# Mutating a minibinder against a fungal stress-response A/B barrel protein

The surface this binder covered was a stretch of helix and loop beside a few strand residues, mixing hydrophobic side chains with lysines and aspartates. It belonged to a stress-response A/B barrel domain-containing protein from leotiomyceta, possibly one domain of a longer chain.

Target: MSGKINRITLFKLPNSEDVETAIAAFTEMQSSSLKDGKPYILSLEVKKLHNDPRSQGYTLISKSSFASLEEMKFYDDHDEAHKKVKSIVGPKIDRPAEGGVLTLYMDA

Starting binder: SRAEELRARARALRQRIDVLEWMLDSASSEKNIRKYRSELREAIRELREVEAQMRALAAKQAQ

A model of the two together, with the target as the first chain:
Amino acid sequence: MSGKINRITLFKLPNSEDVETAIAAFTEMQSSSLKDGKPYILSLEVKKLHNDPRSQGYTLISKSSFASLEEMKFYDDHDEAHKKVKSIVGPKIDRPAEGGVLTLYMDA
Amino acid sequence: SRAEELRARARALRQRIDVLEWMLDSASSEKNIRKYRSELREAIRELREVEAQMRALAAKQAQ
Repeated sequence: MSGKINRITLFKLPNSEDVETAIAAFTEMQSSSLKDGKPYILSLEVKKLHNDPRSQGYTLISKSSFASLEEMKFYDDHDEAHKKVKSIVGPKIDRPAEGGVLTLYMDA
Repeated sequence: SRAEELRARARALRQRIDVLEWMLDSASSEKNIRKYRSELREAIRELREVEAQMRALAAKQAQ
């Protein structure tokens, strides 16, 4: 069993309206993400990034925590609310397979 | 029109490809990896066919 996981995901959303749309979608997800009918995401924070050349085009960050690697994998593979967010936000990301989405996670 | 229908289909396929790329990048189960890889290949193939039809239509209209 893994311990607590902290996760950061960076997004390249070049249209500022799409950044706001993504924030709204992730916010709605917080009330809808369930595992076996119960909330399981320990924390979720979604923020617009400042426009800085050092940010390399990333415009949005999500910060999340899970009780274990298994719950993080559930978030990615089985969470229908997260899948809905991906369907809303995915089309707005600049080249998701080429760095438009960057996911980093670590032991807490 | 046919041109508008093709452009709309191409847009929908590009959007689906972007979603599938994110789904595949984050997938950890073998079942989901196989599923999204297959769906991605099919969406790309269909997009190429739609783009070929768009080129053929554009060439016909330029004659």

The 63-residue binder met the target through its first helix, the following loop and the start of its second helix. Structures and outcomes were all computed, with each effect inferred from a predicted complex rather than measured. Every step mutated the template, meaning the best binder so far, and was compared with it.

## Step 1: Arg11Glu/Asp18Ser

In the first helix, Arg11 had no regular partner, while Asp18 lay against target Pro96. The mutant came out far ahead in the prediction and became the template. Ser18 hydrogen-bonded to the backbone of target Gly90, and Glu11 stayed clear. A small, neutral side chain may have suited this proline-rich patch, though the charge reversal at 11 could also have contributed.

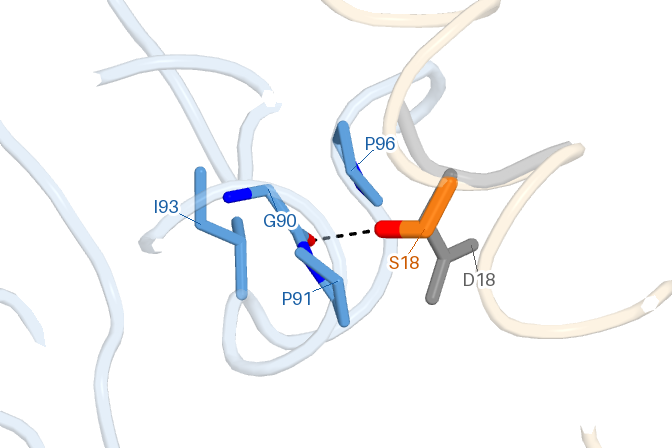
Asp18Ser near target Gly90, Pro91 and Pro96, with the old side chain gray, the new one orange and target residues blue. Dashes in these pictures mark polar contacts in a single prediction; a bond that most other predictions lack is treated as absent in the text.

## Step 2: Gln15Asp/Ser29Ala

Gln15 rested on target Pro91, and the backbone of loop residue Ser29 hydrogen-bonded to target Asp77. This pair outperformed the template in silico and was carried forward. Asp15 still met Pro91, while Ala29 kept the backbone bond and also nestled against Asp77. That closer fit may have helped, but neither mutation was tested alone.

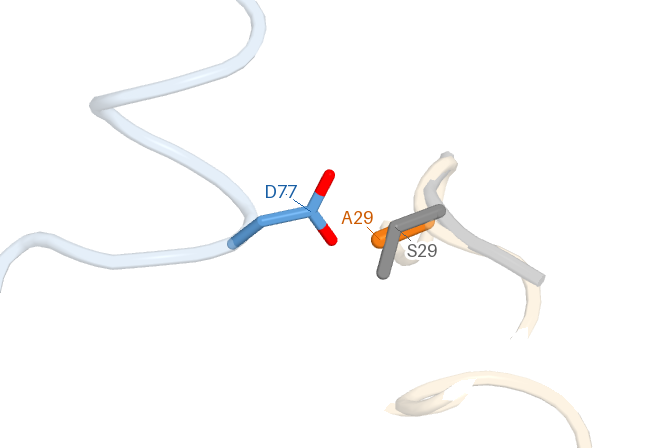
Ser29Ala beside target Asp77.

## Step 3: Asp15Tyr/Val19Asn

Asp15 touched target Pro91, and Val19 sat against target Lys86, Ser87, Gly90 and Pro91. The variant fell far behind in the prediction. It could not be placed reliably, so its contacts were unknown. Replacing a nonpolar valine with an amide was a plausible cause, as was the bulk of tyrosine.

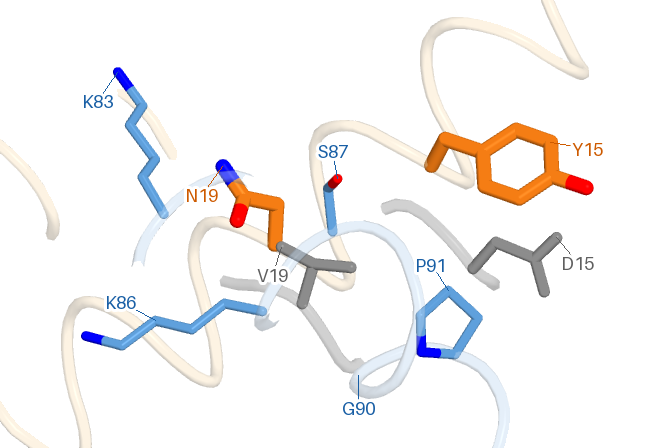
Asp15Tyr/Val19Asn with target Lys86, Ser87, Gly90 and Pro91.

## Step 4: Trp22Phe/Ala29His

Trp22 filled a pocket formed by target Phe11, Lys86, Val89, Gly90, Ile93 and Val101, while Ala29 adjoined target Asp77. In silico, the mutant underperformed badly, and no dependable binding mode emerged. Phenylalanine probably underfilled the pocket, although histidine's share of the loss was unknown.

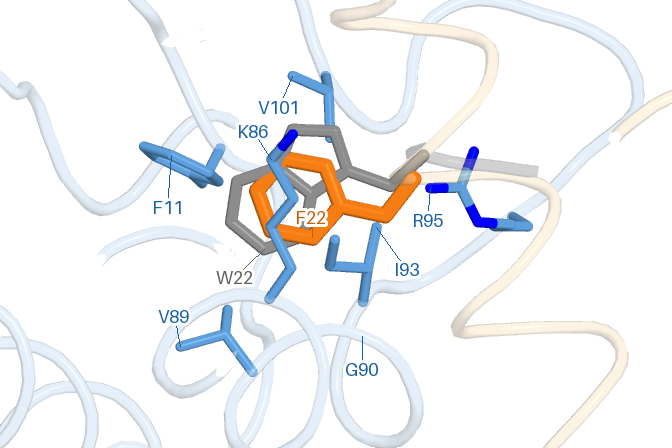
Trp22Phe among target Phe11, Val89, Ile93 and Val101.

## Step 5: Ser18Glu/Ala27Gln

Ser18 hydrogen-bonded to the target's Gly90 backbone, and Ala27, in the loop, grazed target Asp77. The prediction put this design far behind. Glu18 lay against target Pro91 and Pro96 without that bond. Gln27 bonded to the target's Asp76 backbone, but binder Asn32 lost its side-chain bond to Asp77. Returning an acid to the prolines may have undone the gain from step 1.

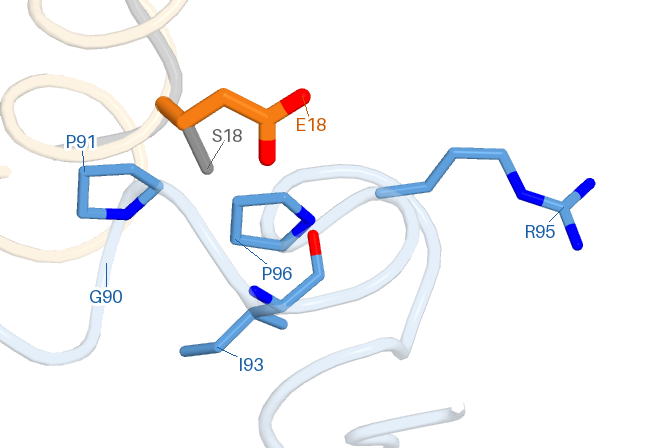
Ser18Glu near target Gly90, Pro91 and Pro96.

## Step 6: Asp15Asn/Ser26Asp

Asp15 leaned on target Pro91. Ser26, at the end of the first helix, touched target Asp76 and hydrogen-bonded to target Lys86. The mutant came out ahead in the prediction and took over as the template.

Asn15 stayed on Pro91, while Asp26 formed salt bridges with target Arg7 and Lys86, which probably outweighed repulsion from nearby Asp76. Binder Glu21 also gained a hydrogen bond to the target's Ala97 backbone, and binder Trp22 reached target Phe26.

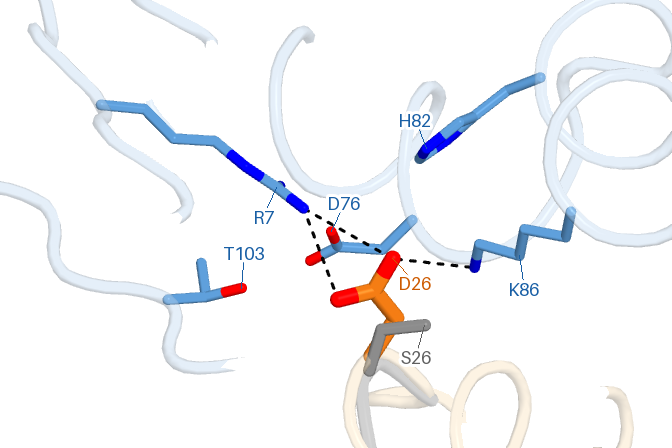
Ser26Asp with target Arg7, Asp76 and Lys86.

## Step 7: Val19Tyr/Ser28Asn

Val19 covered the target helix from Lys86 to Pro91, and Ser28 bonded to target Asp77 through both backbone and side chain. The pair underperformed in silico. Tyr19 lost Gly90 and Pro91, while Asn28 touched target Lys73 and Asp77 but kept only the backbone bond. The new Glu21 and Trp22 contacts also vanished, perhaps because the large ring shifted the binder helix.

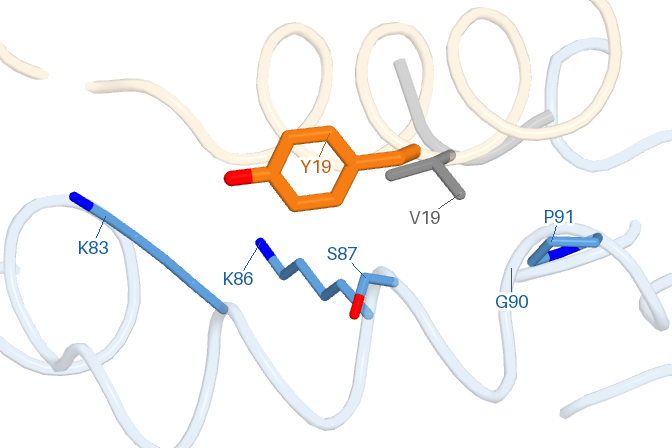
Val19Tyr beside target Lys86, Ser87, Gly90 and Pro91.

## Step 8: Val19Trp/Asp25Ile

Val19 sat close to target Gly90 and its neighbors, whereas Asp25 only brushed target Val101 and Thr103. This variant finished behind in the prediction. Ile25 met target Pro96 and Val101, but Trp19 retained only Lys86, and the binder's hydrogen bonds to Asp77 were partly lost. Again, an aromatic ring seemed too large at 19.

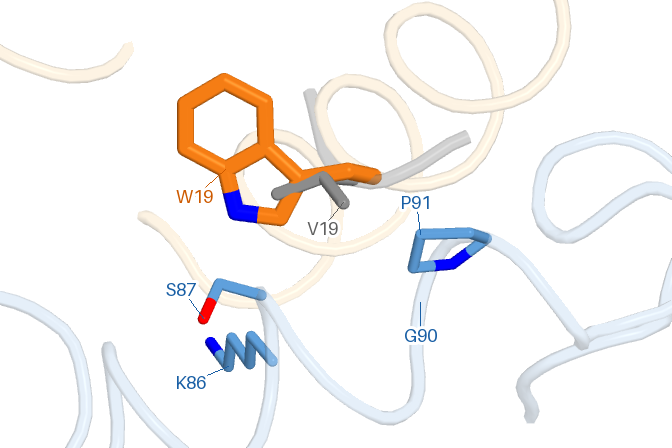
Val19Trp beside target Lys86, Ser87, Gly90 and Pro91.

## Step 9: Asp26Pro/Ala29Ser

Asp26 paired with target Arg7 and Lys86, and Ala29 lay against target Asp77. The design underperformed by a wide margin in silico. Pro26 merely touched target Asp76, and binder Asn32 lost a bond to Asp77. Since Ser29 preserved alanine's contacts, the missing salt bridges and proline's backbone constraints were the likelier causes.

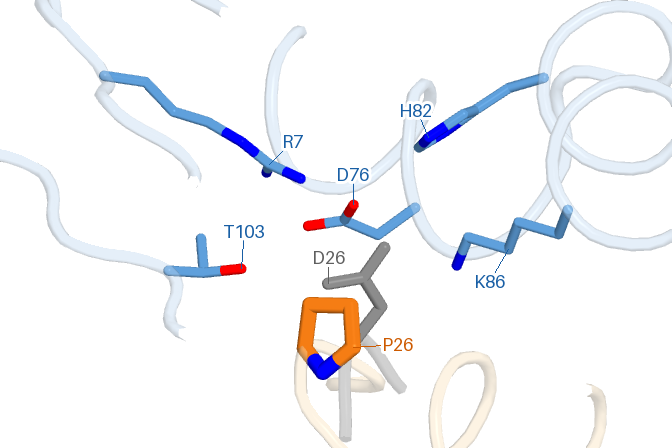
Asp26Pro with target Arg7, Asp76 and Lys86.

## Step 10: Asp25Gly/Ala29Gly

Asp25 skimmed target Val101 and Thr103, while Ala29 both touched and hydrogen-bonded to target Asp77. The prediction was about level, so the template stayed. Gly25 had no consistent partner, and Gly29 kept the backbone bond. Neither side chain appeared essential, and losing Glu21's bond to target Ala97 carried no evident cost.

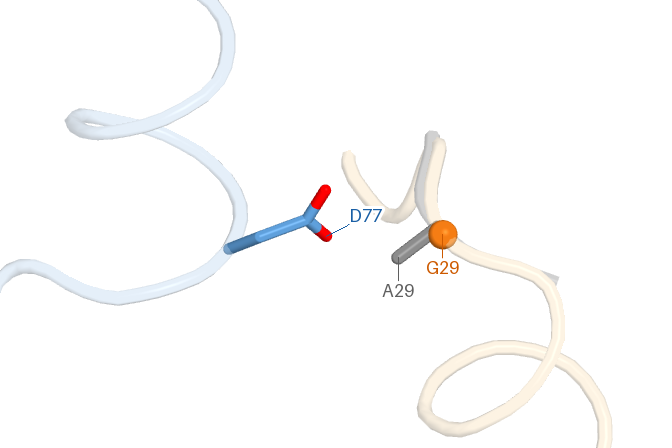
Ala29Gly beside target Asp77.

## Step 11: Asn15Asp/Val19Pro

Asn15 and Val19 shared target Pro91, with the valine also reaching Lys86, Ser87 and Gly90. The mutant came out behind in the prediction. Asp15 kept its contact, but Pro19 no longer reached Lys86. Proline lacks the backbone NH a helix needs and may have distorted it, though this also reversed half of step 6.

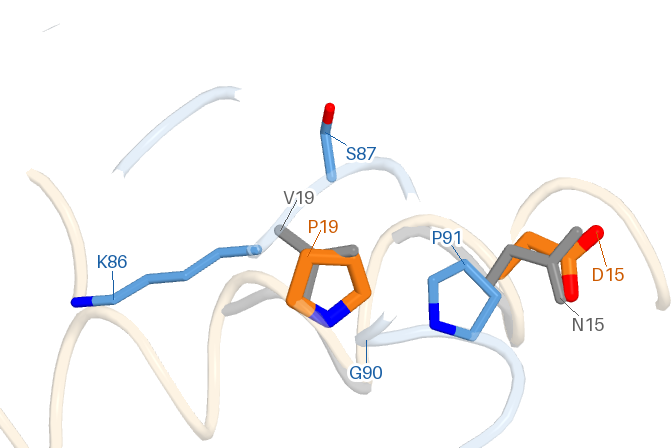
Asn15Asp/Val19Pro with target Lys86, Ser87, Gly90 and Pro91.

## Step 12: Val19Ala/Glu21Leu

Val19 lay along the target helix, while Glu21 rested on target Pro96 and Ala97 and bonded to the latter's backbone. In silico, this pair underperformed heavily. Ala19 made only glancing contact with Lys86 and Ser87, Leu21 had no lasting partner, and binder Trp22 lost target Phe26. The helix had apparently lost support on both sides of the tryptophan.

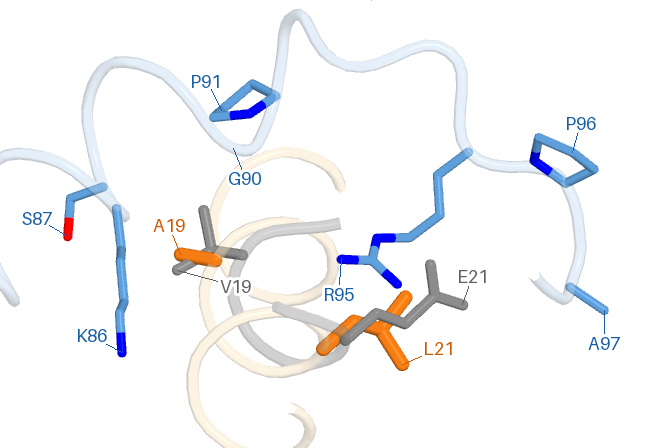
Val19Ala/Glu21Leu with target Lys86, Ser87, Pro96 and Ala97.

## Step 13: Ser28Asn/Ala29Lys

Both original loop residues hydrogen-bonded to target Asp77. The variant roughly tied in the prediction and was not kept. Both backbone bonds survived, Asn28 bonded to target Asp76 and Asp77, and Lys29 reached target His78. The extra contacts brought no clear gain, and the tolerance of Asn28 here pointed toward Tyr19 as the problem in step 7.

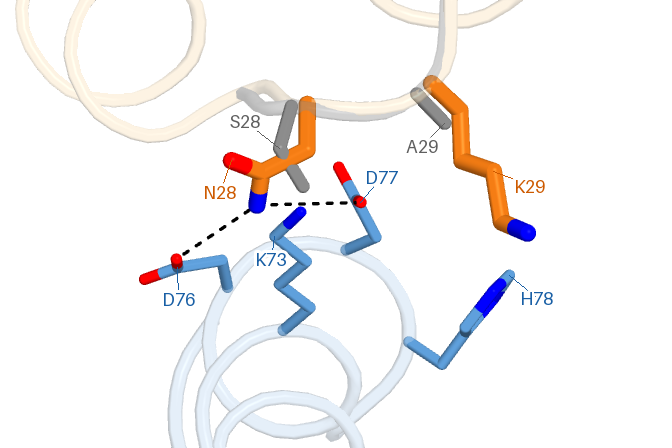
Ser28Asn/Ala29Lys with target Lys73, Asp76, Asp77 and His78.

## Step 14: Ser18Glu/Glu21Arg

In this template, Ser18 and Glu21 both touched target Pro96, and Glu21 also bonded to the Ala97 backbone. The mutant landed far behind in the prediction. Glu18 only skimmed target Gly90 and Arg95, and Arg21 found no stable partner. Glutamate at 18 had now featured in two large losses, suggesting a poor fit, though never in isolation.

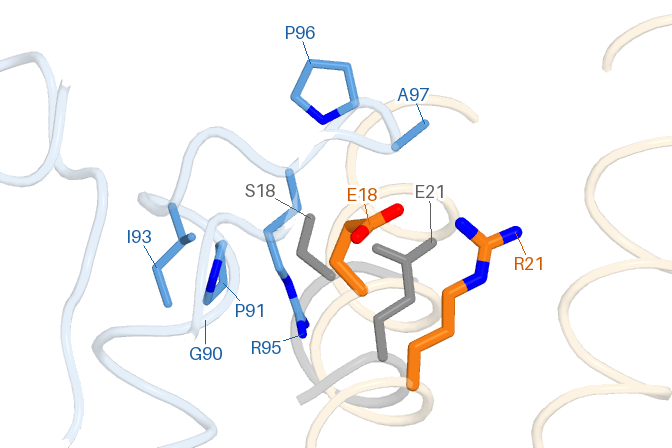
Ser18Glu/Glu21Arg near target Gly90, Arg95, Pro96 and Ala97.

## Step 15: Met23Lys/Ala27Gly

Met23 lay against target Lys83 and Lys86, and Ala27 lightly touched target Asp77. The design underperformed severely in silico, with its position on the target left uncertain. A positive charge between two lysines was probably repelled, and glycine may also have loosened the loop.

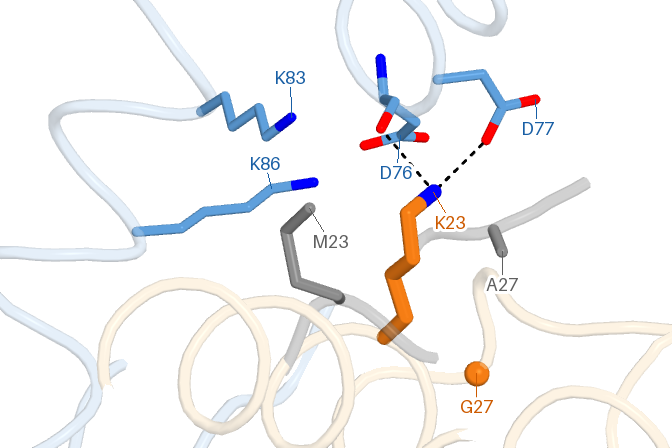
Met23Lys/Ala27Gly with target Asp76, Asp77, Lys83 and Lys86.

## Step 16: Asn32Leu/Ala52Gly

In the second helix, Asn32 hydrogen-bonded to the backbone and side chain of target Asp77, while Ala52 was off the interface. The prediction was essentially unchanged, and the template remained. Leu32 rested against Asp77, and Gly52 touched nothing consistently. Asn32's bonds seemed dispensable, perhaps because the loop still held Asp77.

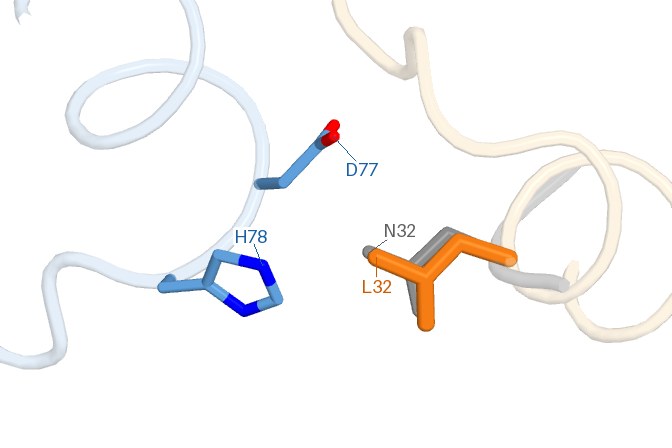
Asn32Leu beside target Asp77 and His78.

## Step 17: Asn15Met/Val19Asn

Asn15 contacted target Pro91, and Val19 spanned target Lys86, Ser87, Gly90 and Pro91. This pair came out far behind in the prediction. Met15 stayed on Pro91, but Asn19 traded valine's broad contact for a hydrogen bond to the Ser87 backbone, and binder Glu21 let go of target Ala97. As in step 3, a polar amide looked like a poor substitute for valine.

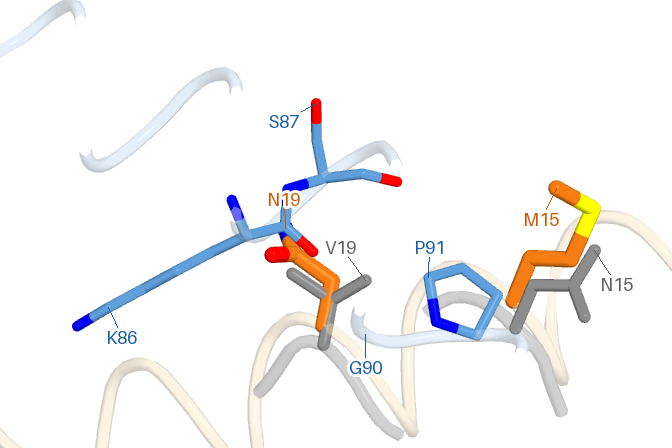
Asn15Met/Val19Asn with target Lys86, Ser87, Gly90 and Pro91.

## The resulting binder

The best design was the template from step 6, carrying Arg11Glu/Gln15Asn/Asp18Ser/Ser26Asp/Ser29Ala. It came out far ahead of the starting binder, with a confidently predicted interface.

Final binder: SRAEELRARAEALRNRISVLEWMLDDASAEKNIRKYRSELREAIRELREVEAQMRALAAKQAQ

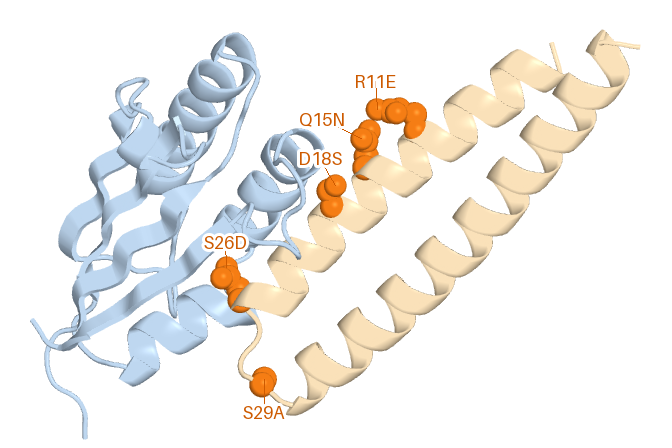
The final complex, with the target pale blue, the binder pale orange and side chains that differ from the start as orange spheres.

## What this target wanted from a binder

Mutations always came in pairs, so these preferences are inferences. The predictions favored a first helix that put Trp22 into the hydrophobic pocket around target Phe11, Val89, Ile93 and Val101. Next to it, they favored compact, nonpolar Val19 against target Gly90 and Pro91, and uncharged Met23 along target Lys83 and Lys86. Small, neutral Ser18 suited the target's prolines, Glu21 lay against target Pro96 and Ala97, and acidic Asp26 paired with target Arg7 and Lys86.

The loop appeared to hold target Asp77 mainly through the backbone of binder residues 28 and 29, and side chains at 25, 28, 29 and 32 had some latitude. The predictions disfavored designs with aromatic, polar, very small or proline replacements at 19, glutamate at 18, leucine or arginine at 21, a smaller ring at 22, lysine at 23 or proline at 26.